# Minibinder mutations at a helical surface of an OmpR/PhoB-type protein

The binder covered a mostly helical surface of an OmpR/PhoB-type domain-containing protein from Actinomycetes, where aromatic and small residues lay among charged ones. All structures and binding effects described here were computed, not measured.

Target sequence: MRYEILGPLRVVDGDDVLTISAHKMEVLLATLLIRSGQVVSLDQLITEIWNHDPPKRATAALYVYVSQLRKLLSGGGRATSPIRTRTPGYQLCPGDDELDLEQFQDLVNAGRQATRAGRHEQAVAAYREALGLWRGPVLSELRDGPIVTGFVSWLEEVRLECSEKLVESSLALGWHREVVGFLYAQITEHPLHEAFYRQLMQALYRSERRADALNVYQIARTTLREQLGLEPGRALRETQQSILVADERLDVRTAV

Starting 64-residue minibinder: FSDLETFEDLYSAFLKSKNPNLKLAIFKSMKRLAKRSGDPEIFYFFKNFKKYFKKFLKKLKKKK

Modelled complex:
Amino acid sequence: MRYEILGPLRVVDGDDVLTISAHKMEVLLATLLIRSGQVVSLDQLITEIWNHDPPKRATAALYVYVSQLRKLLSGGGRATSPIRTRTPGYQLCPGDDELDLEQFQDLVNAGRQATRAGRHEQAVAAYREALGLWRGPVLSELRDGPIVTGFVSWLEEVRLECSEKLVESSLALGWHREVVGFLYAQITEHPLHEAFYRQLMQALYRSERRADALNVYQIARTTLREQLGLEPGRALRETQQSILVADERLDVRTAV
Amino acid sequence: FSDLETFEDLYSAFLKSKNPNLKLAIFKSMKRLAKRSGDPEIFYFFKNFKKYFKKFLKKLKKKK
């Protein structure tokens, strides 16, 4: 069985996509998957599912949702459910089941290790595969409680790191033309993230597209002013200055 | 990163962007890639897409 949380929640059993009949059951499963291998207390689960407005018999309702999830995940008459009772709550023990989050984390760690070792081709491959696991907004429509909300915020930061490191390793390989499309997509999705504009300017400059690089700076400047009332930060301004004076340091340091 | 992957990223970014200056910058990158690539699928797709984008630019000039 495969659990997928790097997008809308999805559970795949062989070729079949399982249907979870209730929103609160999806929240319960997502919370246990986020905390896979850890005990999540009844109080934490009640807060995650109902926030500040639990029903009078919240514990009884929670027990029903756990029972229904156990039936759904037991497919094929397995004797042991992956959802285990572990005082003071429940724990998801996936066993041999796959979780896209764990695959993503393993690939990110592999990319970080390759980056530290200067193995840029391996870093690019690992980060690309990590990003390829994403199917859309993380746990969309399930972000009501503190556990899921905090996890999504953290995971989006890891995704941004992944994207930045992918580009840095690609630039170290001289793949400046190859990352232009990816970087335009990144600034479209993250218009306030200055690192992507800086990287795009660098990629365009190395691609013999100096005028395009300067235009990207102006797009960033306008966007930052309009949405935040801010000027571009130091790194972005210095990149623009280097491009204006045709600084050979932008070229020479990528000739590896 | 293949030329097709790069073009698909640019096309998706063009459709999603709500910034007219960014849309124009993305369009120029698509044009450059279509010319450079040598890939018939990219070339013919962009040729048809360019026709619709020229109509878009014409409407923008009328609003100025």
């Amino acid at each position: 069985m495969r659990y997928e949380i790097l997008g809308p929640l999805r559970v795949v059993d062989g070729d079949d996509v399982l249907t979870i009949s209730a929103h609160k059951m999806e929240v319960l499963l997502a919370t246990l998957l986020i905390r896979s291998g850890q005990v999540v207390s009844l109080d934490q689960l009640i807060t995650e599912i109902w926030n500040h407005d639990p029903p009078k018999r919240a514990t009884a309702a929670l027990y029903v949702y756990v029972s229904q999830l156990r039936k759904l995940l037991s497919g094929g008459g397995r004797a042991t459910s992956p959802i285990r009772t572990r005082t003071p709550g429940y724990q998801l023990c996936p066993g041999d089941d796959e979780l896209d989050l764990e695959q993503f984390q393993d690939l990110v760690n592999a990319g970080r290790q390759a980056t530290r070792a200067g193995r840029h081709e391996q870093a690019v491959a690992a980060y690309r595969e990590a990003l390829g696991l994403w199917r859309g907004p993380v746990l969309s429509e399930l972000r009501d409680g503190p556990i899921v909300t905090g996890f999504v915020s953290w995971l989006e930061e890891v995704r941004l790191e992944c994207s930045e490191k992918l580009v840095e390793s690609s630039l170290a390989l001289g793949w400046h033309r190859e990352v232009v499309g990816f970087l335009y997509a990144q600034i479209t999705e993250h218009p306030l993230h200055e690192a992507f504009y800086r990287q795009l300017m660098q990629a365009l400059y190395r691609s013999e597209r100096r005028a395009d690089a300067l235009n990207v700076y102006q797009i960033a400047r306008t966007t930052l002013r309009e949405q935040l009332g801010l000027e571009p930060g130091r790194a972005l301004r210095e990149t623009q200055q280097s491009i204006l004076v045709a600084d050979e340091r932008l070229d020479v340091r990528t000739a590896v | 990163f293949s030329d097709l992957e790069t073009f698909e990223d640019l096309y998706s970014a063009f459709l999603k962007s709500k910034n007219p200056n960014l849309k124009l910058a993305i369009f120029k990158s698509m044009k450059r890639l279509a010319k450079r690539s040598g890939d018939p699928e990219i070339f013919y797709f962009f040729k048809n897409f360019k026709k619709y984008f020229k109509k878009f630019l014409k409407k923008l000039k009328k609003k100025k």

Below, residues numbered above 100 belong to the target and all others to the binder. Binder helix 1 ran along Gly181, Phe182 and Ala185, while helix 2 crossed Tyr184 toward Arg209. Each design was compared with its parent, the best design up to that point.

## The face around Gly181 and Tyr184

For the L10M+R32E+L33I+K59E variant, predicted affinity declined. Met10 kept Gly181 and reached Val180 but lost leucine's packing on Tyr184, a possible cause. Glu32 removed a positive charge beside Arg209 yet hardly contacted it. Positions 33 and 59 made no lasting target contact.

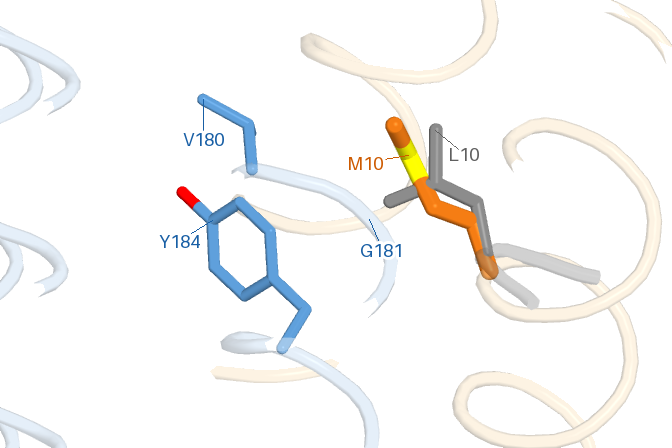
L10M beside target Val180, Gly181 and Tyr184, with the old side chain gray, the new one orange and target residues blue. Only one of the repeated predictions is pictured each time, with dashes for its possible hydrogen bonds; the discussion ignores those that don't recur across predictions.

Introducing D9E+L10F+S29N+R32N gave much looser predicted binding. Glu9 hydrogen-bonded to the Phe182 backbone, Phe10 added Val180, and Asn29 bonded to both Tyr184 and Arg209. However, Asn32 lost Arg209, the Glu5 salt bridge to Arg128 broke, and Phe1 left Leu166 and Val179. The larger side chains may have shifted the binder.

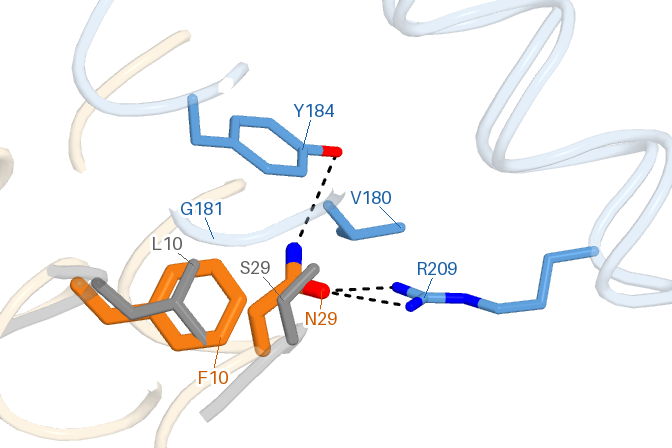
S29N and L10F with target Val180, Gly181, Tyr184 and Arg209.

The D9A+K16R+A25E+S29A variant was modelled as a far weaker binder than the parent, and could not be placed reliably on the target. Alanine could not supply Ser29's hydrogen bond to Arg209, and Glu25 put a charge where alanine had rested on Tyr184. Either might have contributed.

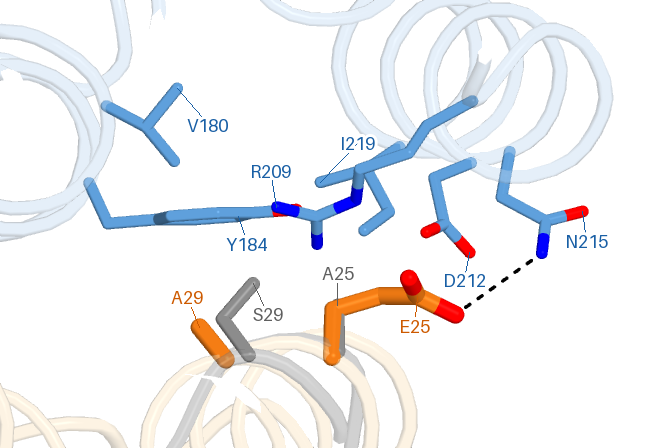
A25E and S29A with target Tyr184, Arg209 and neighbouring residues.

The T6N+D9F form was predicted to grip the target more tightly and became the parent. Where threonine had only grazed the surface, Asn6 hydrogen-bonded to the backbone of Glu178, Gly181 and Phe182. Phe9 kept aspartate's contacts with Gly181 and Phe182 and added Ala185. Glycine leaves the backbone accessible, which plausibly suited an amide beside a flat nonpolar ring, though neither mutation was tested alone.

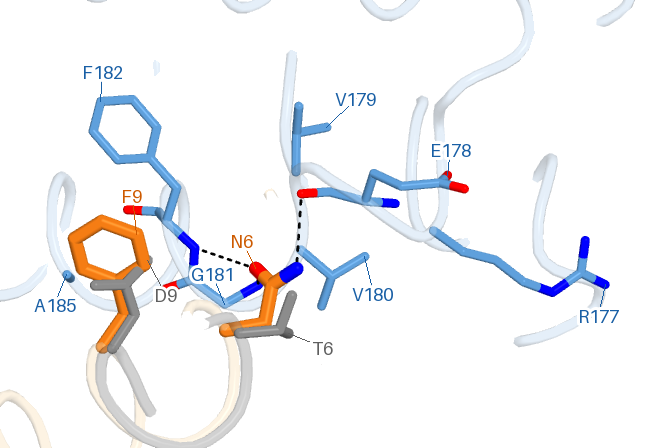
T6N and D9F with target residues Arg177 to Phe182 and Ala185.

## The edges near Ile219 and Arg128

As a variant of the parent, N21P+K62A was computed to bind about equally well and was not retained. Pro21 only brushed Ile219, as asparagine had, and position 62 on helix 3 stayed clear of the target.

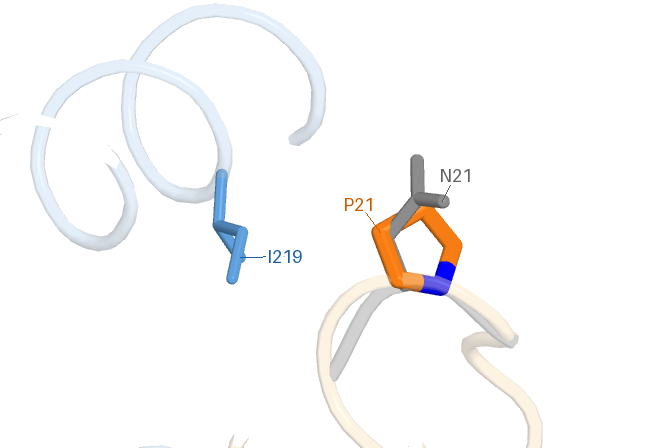
N21P beside target Ile219.

When the binder carried F1S+E5L, its expected affinity held roughly steady, so the parent stood. Ser1 gave up packing on Arg128, Leu166 and Phe182, and Leu5 lost the Arg128 salt bridge. Asn6 also traded two backbone bonds for one to Arg177. The N-terminal contacts therefore appeared to contribute little.

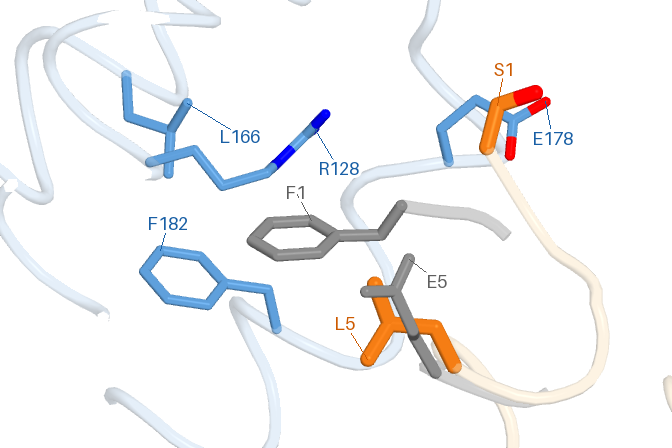
F1S and E5L with target Arg128, Leu166, Glu178 and Phe182.

## The charged patch at Arg209 and Asp212

For R32E+K35I+F43M+Y52L, predicted affinity improved, and all four mutations were carried forward. Glu32 still packed on Arg209 but without arginine's like charge, and Lys28 gained a salt bridge to Asp212. The other three positions had no stable target contact. Charge complementarity was a plausible explanation, but R32E had also appeared in an earlier, less favorable combination and was never isolated.

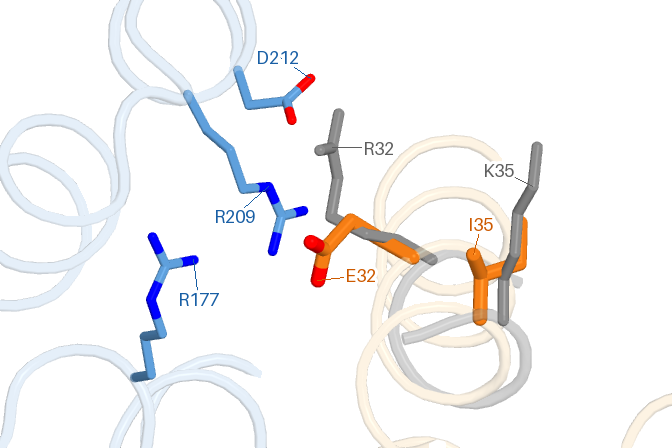
R32E and K35I with target Arg177, Arg209 and Asp212.

With E5S+N6K+K28Q+E32D, modelled binding was much looser, and no dependable binding arrangement emerged. The mutations replaced the amide that bonded to the target backbone, removed the charges paired with Arg128 and Asp212, and shortened the acid facing Arg209. Their separate costs were unresolved.

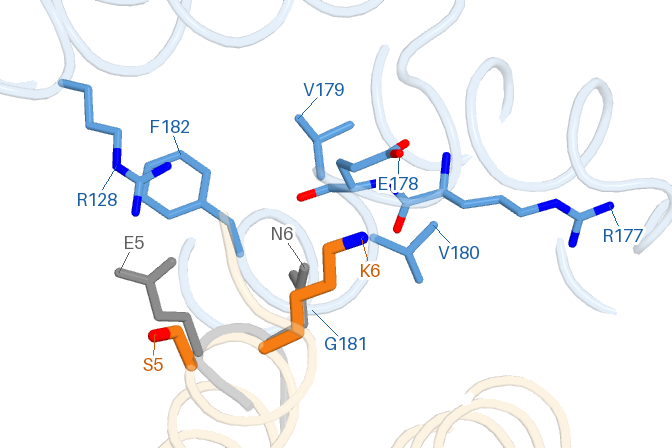
N6K and E5S laid onto the parent's pose, with target Arg128 and Arg177 to Phe182.

Set against the parent, E5N+A25F+S29T+E32R was a far weaker predicted binder. Asn5 lost Arg128, and Phe25 packed on Asn215 and Ile219 instead of Tyr184. Thr29 preserved serine's contacts. Arg32 gained a salt bridge to Asp212 but again set a positive charge beside Arg209. That repulsion, or the bulk at position 25, may have outweighed the new contacts.

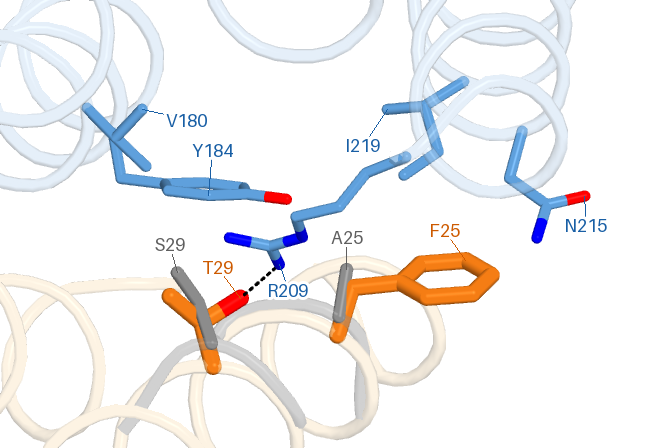
S29T and A25F with target Val180, Tyr184, Arg209, Asn215 and Ile219.

## The helical face and the scaffold behind it

The E5D+A13D+A25N+K28E form was expected to grip far less tightly, and its position on the target was uncertain. Ala13 had fitted against Ala185 and Thr188, and Ala25 against Tyr184, so larger polar groups were probably hard to accommodate. Glu28 also placed an acid where lysine had paired with Asp212.

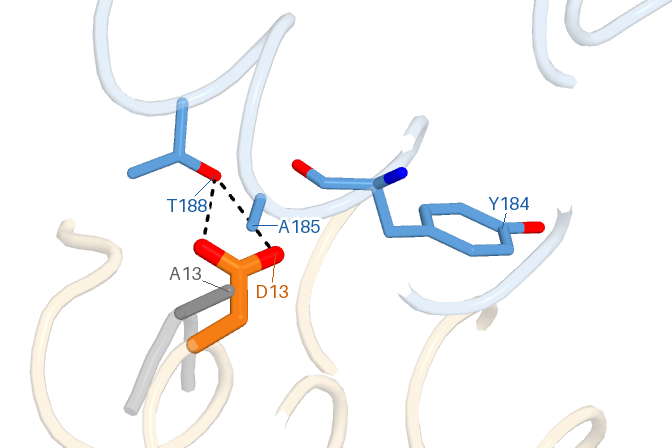
A13D with target Tyr184, Ala185 and Thr188.

The L10N+K16P+K28E+S29R variant was computed to be much weaker than the parent, again without a trustworthy docked structure. It removed leucine from Tyr184 and both lysines that paired with Glu189 and Asp212. Proline could also have distorted helix 1, and Arg29 brought a positive charge to a site facing Arg209.

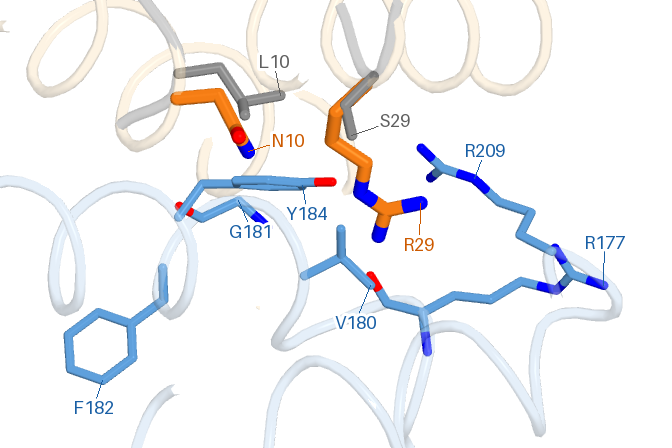
S29R and L10N laid onto the parent's pose, with target Gly181, Tyr184, Arg209 and nearby residues.

When the binder carried F14W+L24I+S37T+F53Y, its predicted affinity rose, and this design became the parent. None of these positions held a target contact before or after, so the contacts did not explain the gain. An effect on the binder's own helical packing was possible.

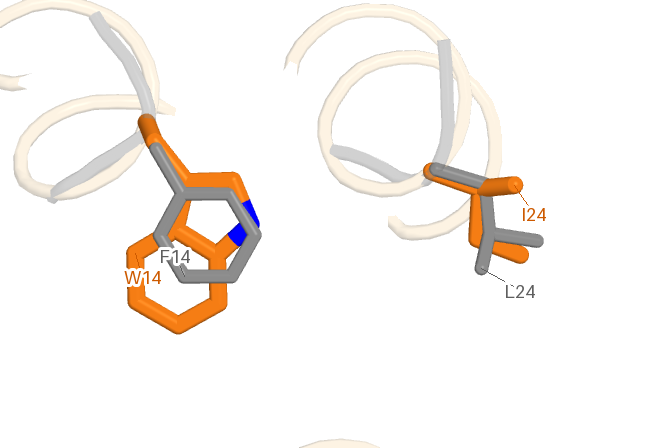
F14W and L24I, with no target residue close enough to be drawn.

## Tyr184 and the flanking arginines

For L10F+R36K, predicted affinity declined sharply. Phe10 kept Gly181 and Tyr184 and added Val180, but Asn6 lost its bond to the Phe182 backbone and Ser29 stopped packing on Tyr184. Lys36 retained the like charge near Arg177 without arginine's packing. Both designs containing Phe10 fared much worse, suggesting that the ring disturbed the fit, although it was never tested alone.

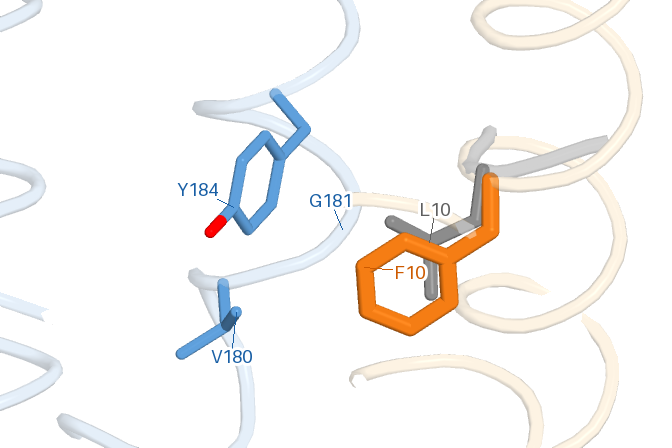
L10F with target Val180, Gly181 and Tyr184.

Introducing E5D+L10I+I26N+E32K gave much looser modelled binding. Ile10 no longer packed on Tyr184 and Asn26 scarcely reached it, weakening the nonpolar cover of that ring from both helices. Asp5 lost Arg128. Lys32 paired with Asp212 but replaced the salt bridge to Arg209, which Glu32 formed in this parent, with a likely repulsion.

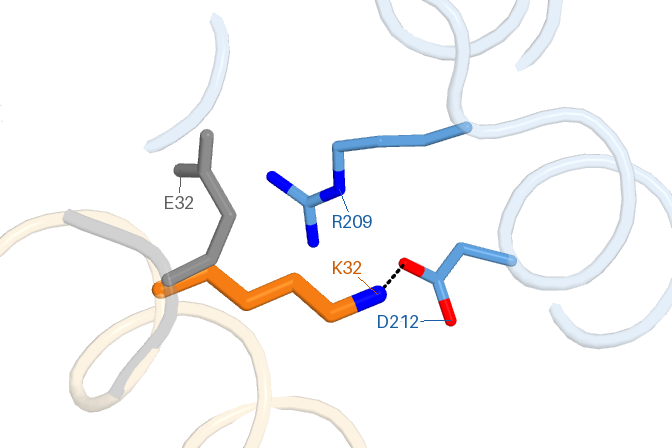
E32K with target Arg209 and Asp212.

Relative to the parent, N19Y+A25I+I26V+R36D was a far weaker predicted binder, with no reliable placement. Val26 shortened a side chain that had packed on Tyr184, while Tyr19 and Ile25 added bulk at lightly touching positions. Asp36 offered a charge complementary to Arg177, but any benefit was not apparent in this combination.

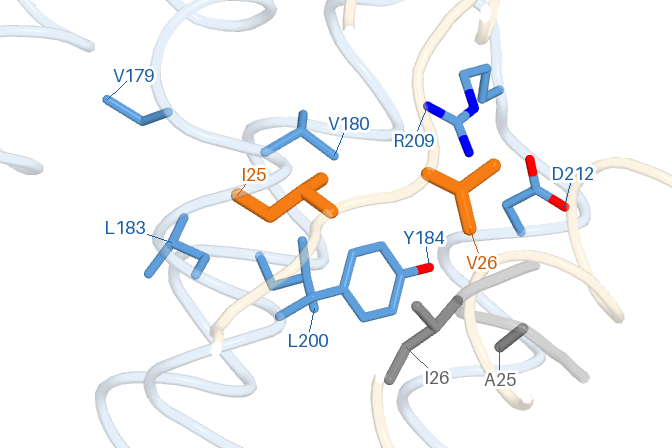
A25I and I26V laid onto the parent's pose, with target Tyr184, Arg209, Asp212 and nearby residues.

## What the target favored

The best design combined T6N+D9F, R32E+K35I+F43M+Y52L and F14W+L24I+S37T+F53Y. It was predicted to bind far better than the starting design, with a confidently modelled interface.

Final sequence: FSDLENFEFLYSAWLKSKNPNLKIAIFKSMKELAIRTGDPEIMYFFKNFKKLYKKFLKKLKKKK

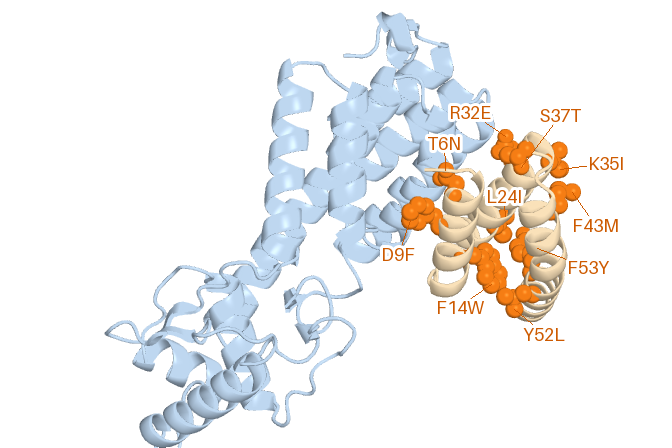
The final complex, with the target pale blue, the binder pale orange and side chains that differ from the start as orange spheres.

The predictions favored a close fit along the target helix bearing Gly181 and Tyr184. Binder Asn6 supplied an amide for backbone hydrogen bonds, Phe9 a ring over Gly181, Phe182 and Ala185, and Ala13 a small side chain against Ala185 and Thr188. Aliphatic Leu10, Leu22 and Ile26 surrounded Tyr184. Around this core, Ser29 offered a small hydroxyl and Glu32 an acid to Arg209, while Lys16 paired with Glu189. The contacts of Phe1 and Glu5 near Arg128 appeared dispensable.

Designs were predicted to fare worse when they replaced Leu10 or Ile26, enlarged Ala13 or Ala25, put an acid at position 28, or returned a positive charge to position 32. Because mutations always came in groups, these were patterns to avoid rather than isolated effects. Additional contacts alone did not ensure a better prediction.